Side-chain changes in a minibinder against a DUF465 protein

The target is a DUF465 domain-containing protein from a Gammaproteobacteria bacterium, and the sequence used here may be just one domain of it. Its site is almost entirely helical, with a patch of leucines and phenylalanines flanked by charged side chains.

Target sequence: MKTEKLAAKMDHEIDATSECRQRHQQRLEAFLTQFRTEEEKLIRKLKQATDESSREKWREKLGMVREAYRILEA

The starting minibinder, 89 residues long: NSSYIYYALYKFAKVLIIILLKMPGASEESKKYADDAQKYQNELMKLMDEEDENGPSKEIEKKIDEVADKLGDTVEKIIKIIIEYLENN

Modelled complex:
């Protein structure tokens, strides 16, 4: 399940016992937003890089993030 | 159903631990946070399995919430380490 689908499902399931659950949901949504923002920055840095050393560095970091998305989808 | 929220937190933590341990030069502190997160993930899944088997109760829901708080606290620290790496290296 992709990150966006996880966030949408969390919004769907609110019940009366869960001020704590609302906190967990809000907290997780903030974490996911931070993580997505960092991926977008990496994509931009890779597009802007002109030397091979910089491009290799950004590719390695982007690869780490994308491999993690594959695990989330599994 | 509360399981979606806790399962989502579990999976997100799993992703972050993988990234943290793949980062070059993982510190002793990073390894400690990864170990803590894995401990809380295991506890969370065990409690959620117990709830599925025995049905909900106020006692088990309280335990789940407490473990999820600890996992969230640990994840927050892991995210800060990962973001620092991604932005500065």

All structures and outcomes here are computed predictions about the interface, and none has been checked by experiment.

The binder meets the target mainly through its first and third helices. Every change is made in the binder, and each variant is compared with the parent, meaning the best design so far. Changes carry forward only when a variant becomes the new parent.

1. Asn1 to Asp, at the binder's amino terminus, is paired with Glu51 to Leu in helix 2. Neither original residue has a lasting contact with the target. The variant is level with the parent by the score. The new side chains also stay clear of the target, which probably explains the result. Elsewhere, binder Lys58 gains a hydrogen bond to target Thr17, while binder Asn89 loses one to target Lys57.

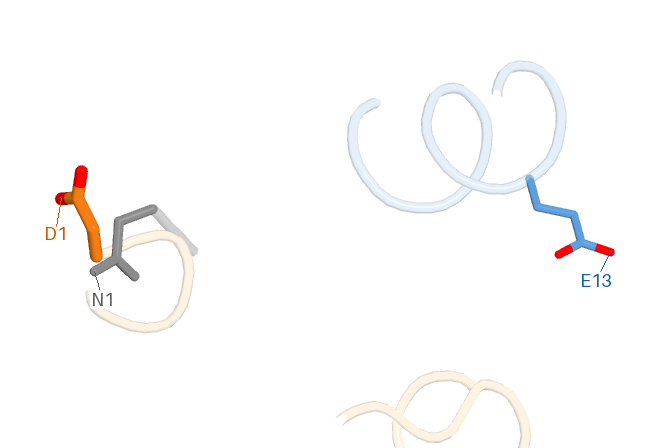
Asn1 to Asp, with the old side chain in gray, the new one in orange and target Glu13 in blue. Only one of the repeated predictions is pictured each time, with dashes for its possible hydrogen bonds; a bond that most other predictions lack is treated as absent in the text.

2. Tyr6 to Phe and Phe12 to Met both alter helix 1. Tyr6 rests against target Arg21 and His24, and Phe12 against target Leu28, Phe31, Leu32 and Phe35. Predicted stability is about the same, so the parent stays. Phe6 keeps both contacts, suggesting that the hydroxyl is dispensable. Met12 reaches target Leu28, Phe31 and Leu72, apparently an adequate nonpolar substitute for the ring.

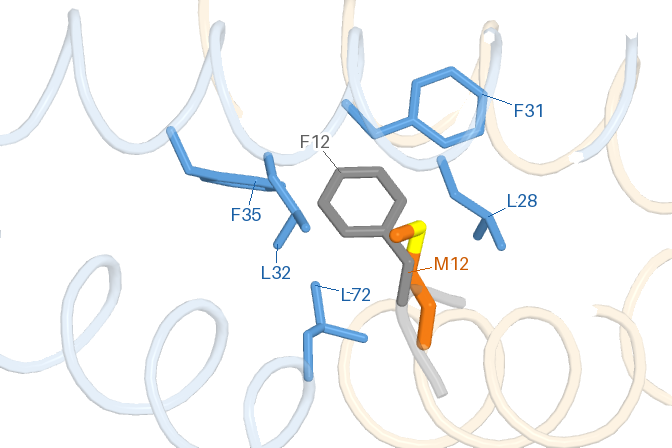
Phe12 to Met, with target Leu28, Phe31, Leu32, Phe35 and Leu72.

3. Asn1 to Lys places a positive side chain at the terminus, where asparagine has no regular partner on the target. The score does not separate this variant from the parent. Lysine finds no partner either, so charge at this position seems to matter little.

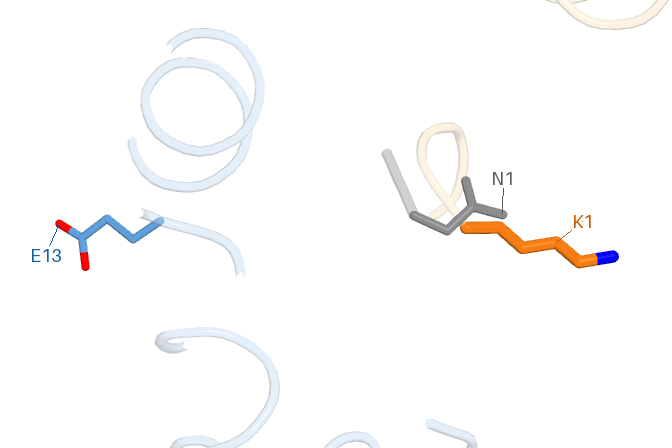
Asn1 to Lys, shown with target Glu13.

4. Ala8 to Leu in helix 1 comes with Leu86 to Tyr in helix 3. Ala8 only grazes target Leu28, while Leu86 lies against target Glu38, Lys61 and Val65. The pair is predicted to destabilize the complex. Leu8 merely brushes target Leu28 and Leu72. Tyr86 adds target Leu42, but binder Ile83 and Glu87 lose their packing with target Gln34 and Glu38, respectively. This variant alone cannot show which change is responsible.

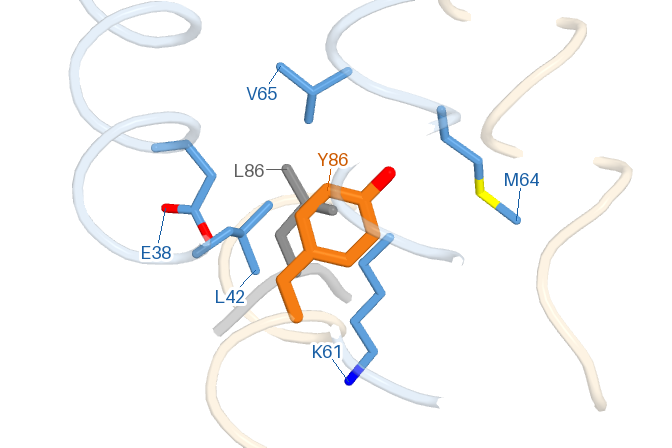
Leu86 to Tyr, with target Glu38, Leu42, Lys61, Met64 and Val65.

5. Phe12 to Gln and Lys22 to Met both fall in helix 1. Phe12 sits in the target's hydrophobic patch, and Lys22 just reaches target Met64. The variant is far inferior by the score. Gln12 touches target Leu28 and Leu72 but gives up Phe31, Leu32 and Phe35, and Met22 makes no persistent contact. Since methionine is tolerated at position 12, a polar amide among nonpolar residues is the likely cause, although that change is not tested alone.

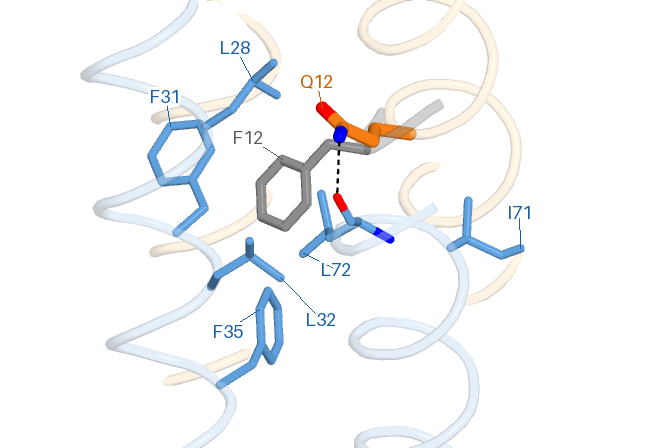
Phe12 to Gln, with target Leu28, Phe31, Leu32, Phe35, Ile71 and Leu72.

6. Leu86 to Tyr is now made by itself, replacing the leucine beside target Glu38, Lys61 and Val65. The result is inferior by the score. Tyrosine keeps those partners, but binder Ile83 and Glu87 again lose packing around target Gln34 and Glu38. The larger ring may push its neighbors away, and it could account for the outcome of variant 4 without any harm from Leu8.

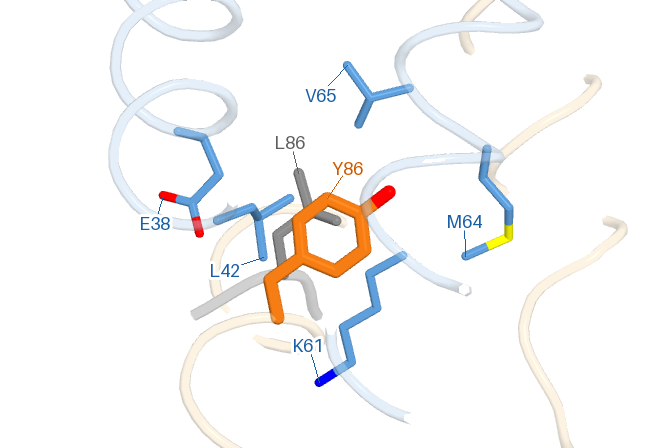
Leu86 to Tyr, shown among target Glu38, Leu42, Lys61, Met64 and Val65.

7. Ile79 to Thr shrinks a helix 3 residue that leans on target Phe31. The change is predicted to stabilize the complex, and this variant becomes the parent. Thr79 meets target Phe35 instead. Binder Ile5, Val15 and Ile82 gain contacts with target Leu28, Glu67 and Phe35, respectively, although Val15 leaves target Ala68 and binder Ser2 loses packing with target Arg21. The smaller side chain may let the helices settle more favorably.

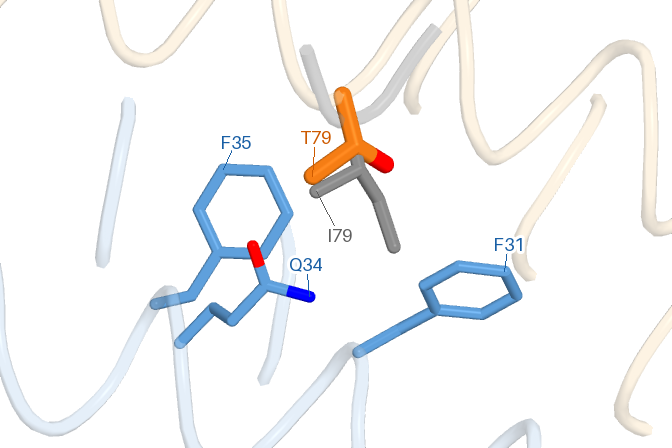
Ile79 to Thr, with target Phe31, Gln34 and Phe35.

8. Ile19 to Val in helix 1 is combined with Ile83 to Trp in helix 3. In the parent, Ile19 contacts target Met64 and Ala68, and Ile83 contacts target Gln34 and Glu38. Together they are predicted to destabilize the complex greatly. Val19 no longer reaches Ala68. Trp83 extends to target Phe35, while binder Thr79 loses its contact there. Either a gap left by valine or crowding by tryptophan could be responsible.

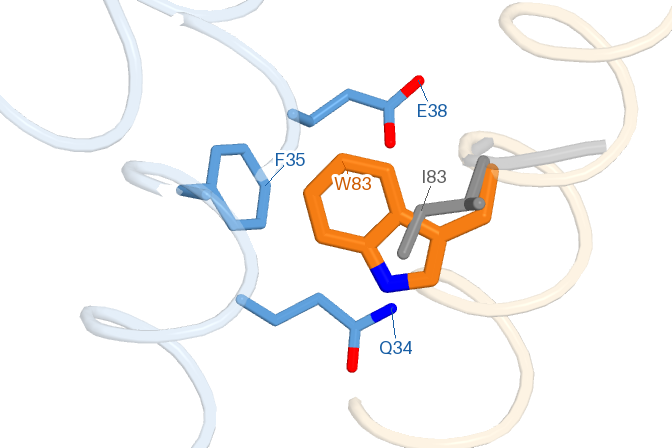
Ile83 to Trp, with target Gln34, Phe35 and Glu38.

9. Ala8 to Lys lengthens a helix 1 side chain that only skims target Leu28 and Leu72. The variant is superior by the score, and Lys8 joins Thr79 in the parent. Lysine lies against both leucines and hydrogen bonds to the backbone of target Leu72 and Ala74. Its hydrocarbon stem probably supplies packing while its amine satisfies backbone oxygens at the end of the target chain. The leucine side chain in variant 4 cannot make such bonds.

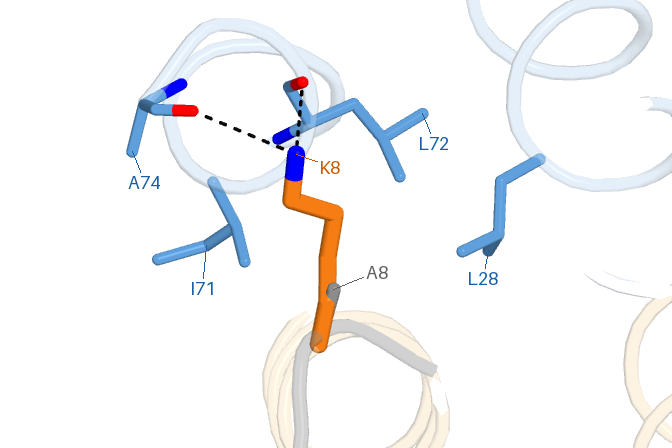
Ala8 to Lys, with target Leu28, Ile71, Leu72 and Ala74.

10. Leu16 to His replaces a helix 1 residue resting on target Phe35. By the score, this variant is far inferior. Histidine still touches Phe35, but binder Lys8, Phe12 and Val15 lose packing with target Leu72, Ala68 and Glu67, respectively. A flat, polar ring probably fits this nonpolar spot poorly and disturbs the seating of the helix.

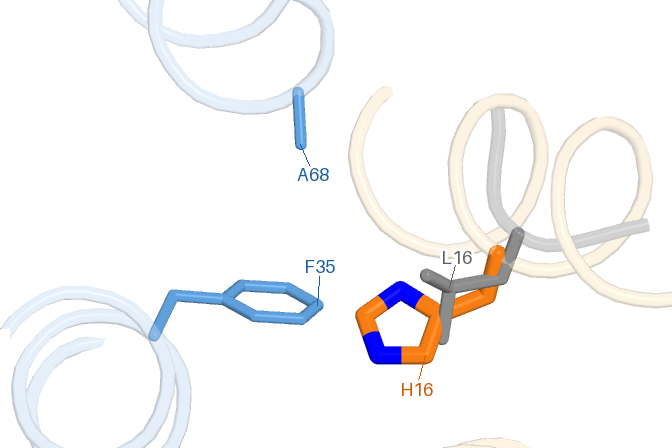
Leu16 to His, with target Phe35 and Ala68.

11. Met23 to Leu, in the loop after helix 1, accompanies Ala68 to Met in helix 3. Binder Met23 has no consistent target contact, and binder Ala68 touches target His24. The pair is predicted to stabilize the complex, and both changes enter the parent. Leu23 lightly brushes target Met64, and Met68 stays on His24, while a few contacts elsewhere disappear. Methionine may cover the histidine ring more fully, but the contacts do not clearly explain the gain, and neither change can be credited alone.

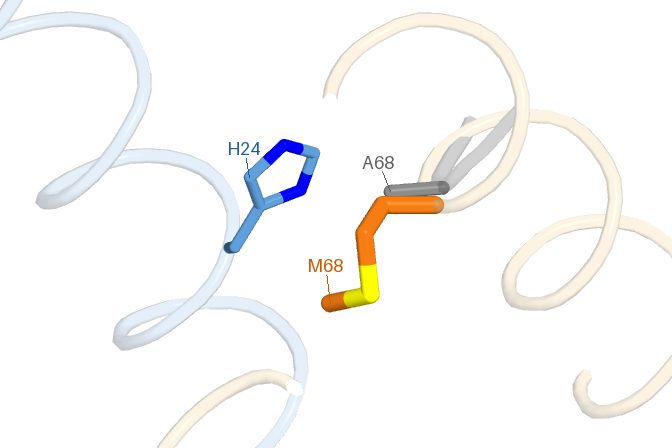
Binder Ala68 to Met, with target His24.

12. Leu86 to Asn alters a residue that now packs against target Lys61 and shares a backbone hydrogen bond with it. The variant is inferior by the score. Asn86 still touches Lys61 but trades that bond for one to target Glu38, and binder Glu87 loses its packing on Glu38. Taken with the tyrosine result, this suggests a preference for a medium-sized nonpolar side chain.

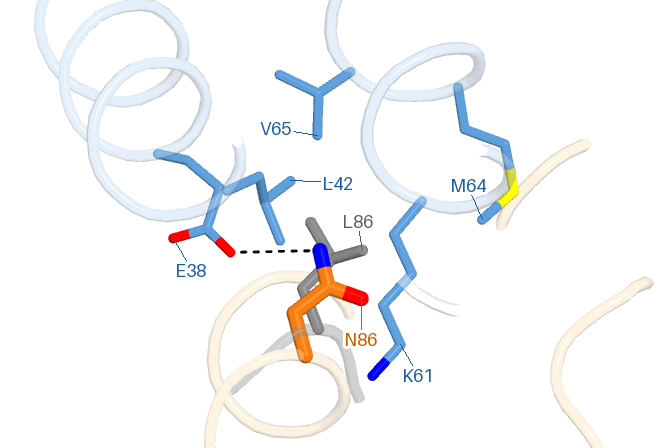
Leu86 to Asn, with target Glu38, Leu42, Lys61, Met64 and Val65.

13. Gly72 to Trp adds a large ring to helix 3, where glycine makes only glancing contact with target Arg27 and Phe31. The change is predicted to destabilize the complex severely. Trp72 contacts target His24, Arg27, Leu28 and Phe31 and hydrogen bonds to His24. However, binder Leu9 parts from Leu28, and binder Asp69 loses its backbone hydrogen bond to Arg27. The ring probably acts as a wedge, making its own contacts at the expense of the surrounding fit.

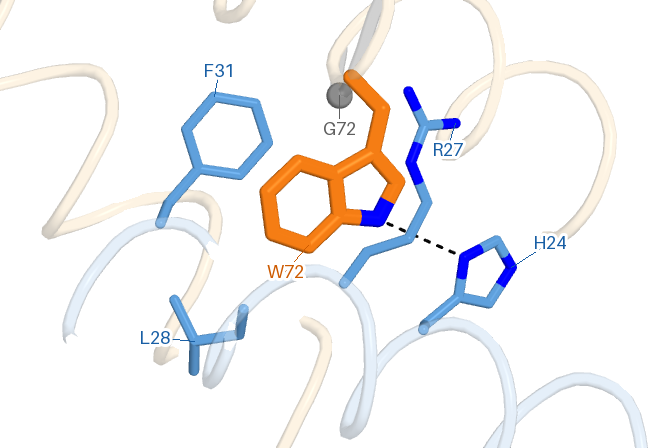
Gly72 to Trp, with target His24, Arg27, Leu28 and Phe31.

14. Asp69 to Asn in helix 3 is joined by Asn89 to His at the carboxyl terminus. Asp69 forms a salt bridge with target Arg23 and a backbone hydrogen bond with target Arg27, and Asn89 has a backbone hydrogen bond with target Lys61. The variant is comparable by the score, and the parent stands. The salt bridge goes, but both backbone bonds survive, presumably because they depend little on the binder's side chains.

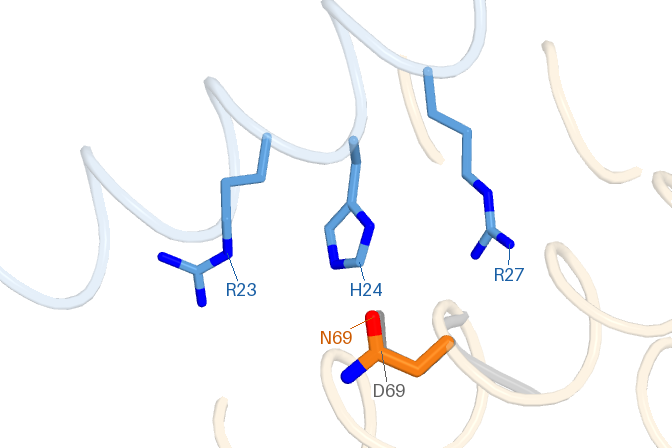
Asp69 to Asn, with target Arg23, His24 and Arg27.

15. Asp69 to Asn alone removes the charge from the residue linked to target Arg23 and Arg27. Predicted stability is essentially unchanged. Asn69 only grazes target Arg23, His24 and Arg27, while binder Leu86 regains target Val65. The salt bridge seems dispensable, perhaps because other acidic binder residues lie nearby.

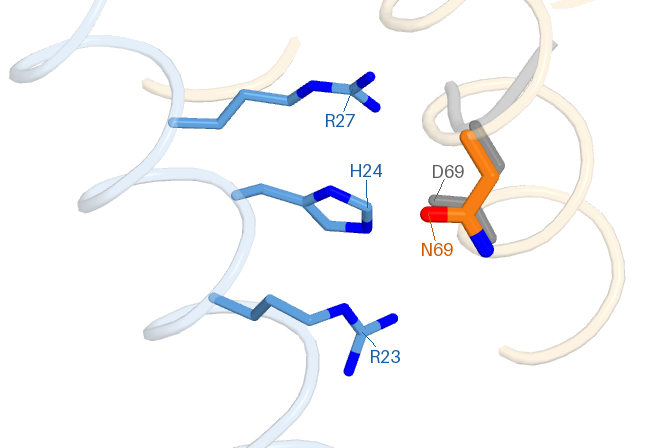
Asp69 to Asn, shown beside target Arg23, His24 and Arg27.

16. Asp69 to Asn is paired with Ile83 to Phe, affecting the links to target Arg23 and Arg27 and the packing on target Glu38, respectively. The variant is about even with the parent by the score and is not kept. Asn69 retains the backbone bond, and Phe83 spreads over target Gln34, Phe35 and Glu38, while binder Glu87 loses packing on Glu38. An aromatic ring thus seems acceptable at position 83, so the loss in variant 8 may reflect tryptophan's extra bulk, Val19 or the different parent.

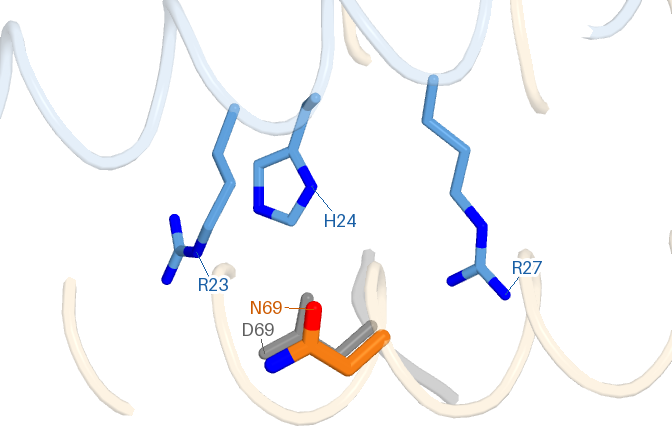
Asp69 to Asn, drawn with target Arg23, His24 and Arg27.

The best design is variant 11, which carries Ala8 to Lys, Met23 to Leu, Ala68 to Met and Ile79 to Thr. It is far superior to the starting design by the score, and its interface is predicted with confidence.

Final sequence: NSSYIYYKLYKFAKVLIIILLKLPGASEESKKYADDAQKYQNELMKLMDEEDENGPSKEIEKKIDEVMDKLGDTVEKITKIIIEYLENN

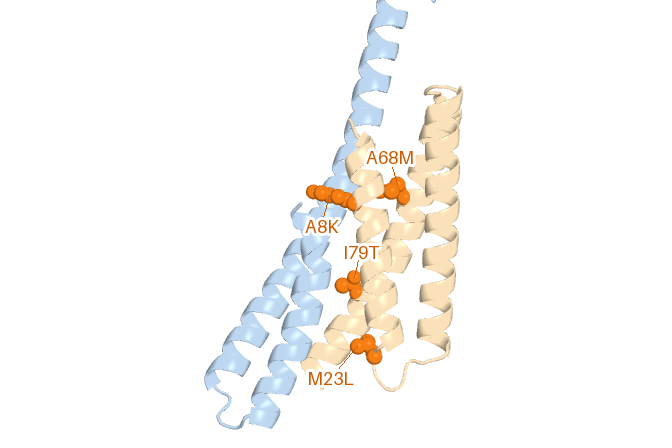
The whole final complex, with the target in pale blue, the binder in pale orange and the side chains that differ from the start as orange spheres.

The predictions favor a binder that covers target Leu28, Phe31 and Phe35 with a largely nonpolar face. On helix 1, this means phenylalanine or methionine at position 12 and leucine at 16, with lysine at 8 to pack against the target's leucines and bond to its terminal backbone. On helix 3, they favor glycine over tryptophan at 72, threonine over isoleucine at 79, and leucine over tyrosine or asparagine at 86. Binder Leu23 and Met68 are supported only as a pair.

Around this core, binder Asp65, Asp73 and Glu76 form modelled salt bridges with target Arg23 or Arg27, while the charge at binder position 69 appears optional. The predictions argue against polar replacements at binder position 16 and probably 12, and against bulky rings at 72 and 86, even where the ring adds contacts of its own.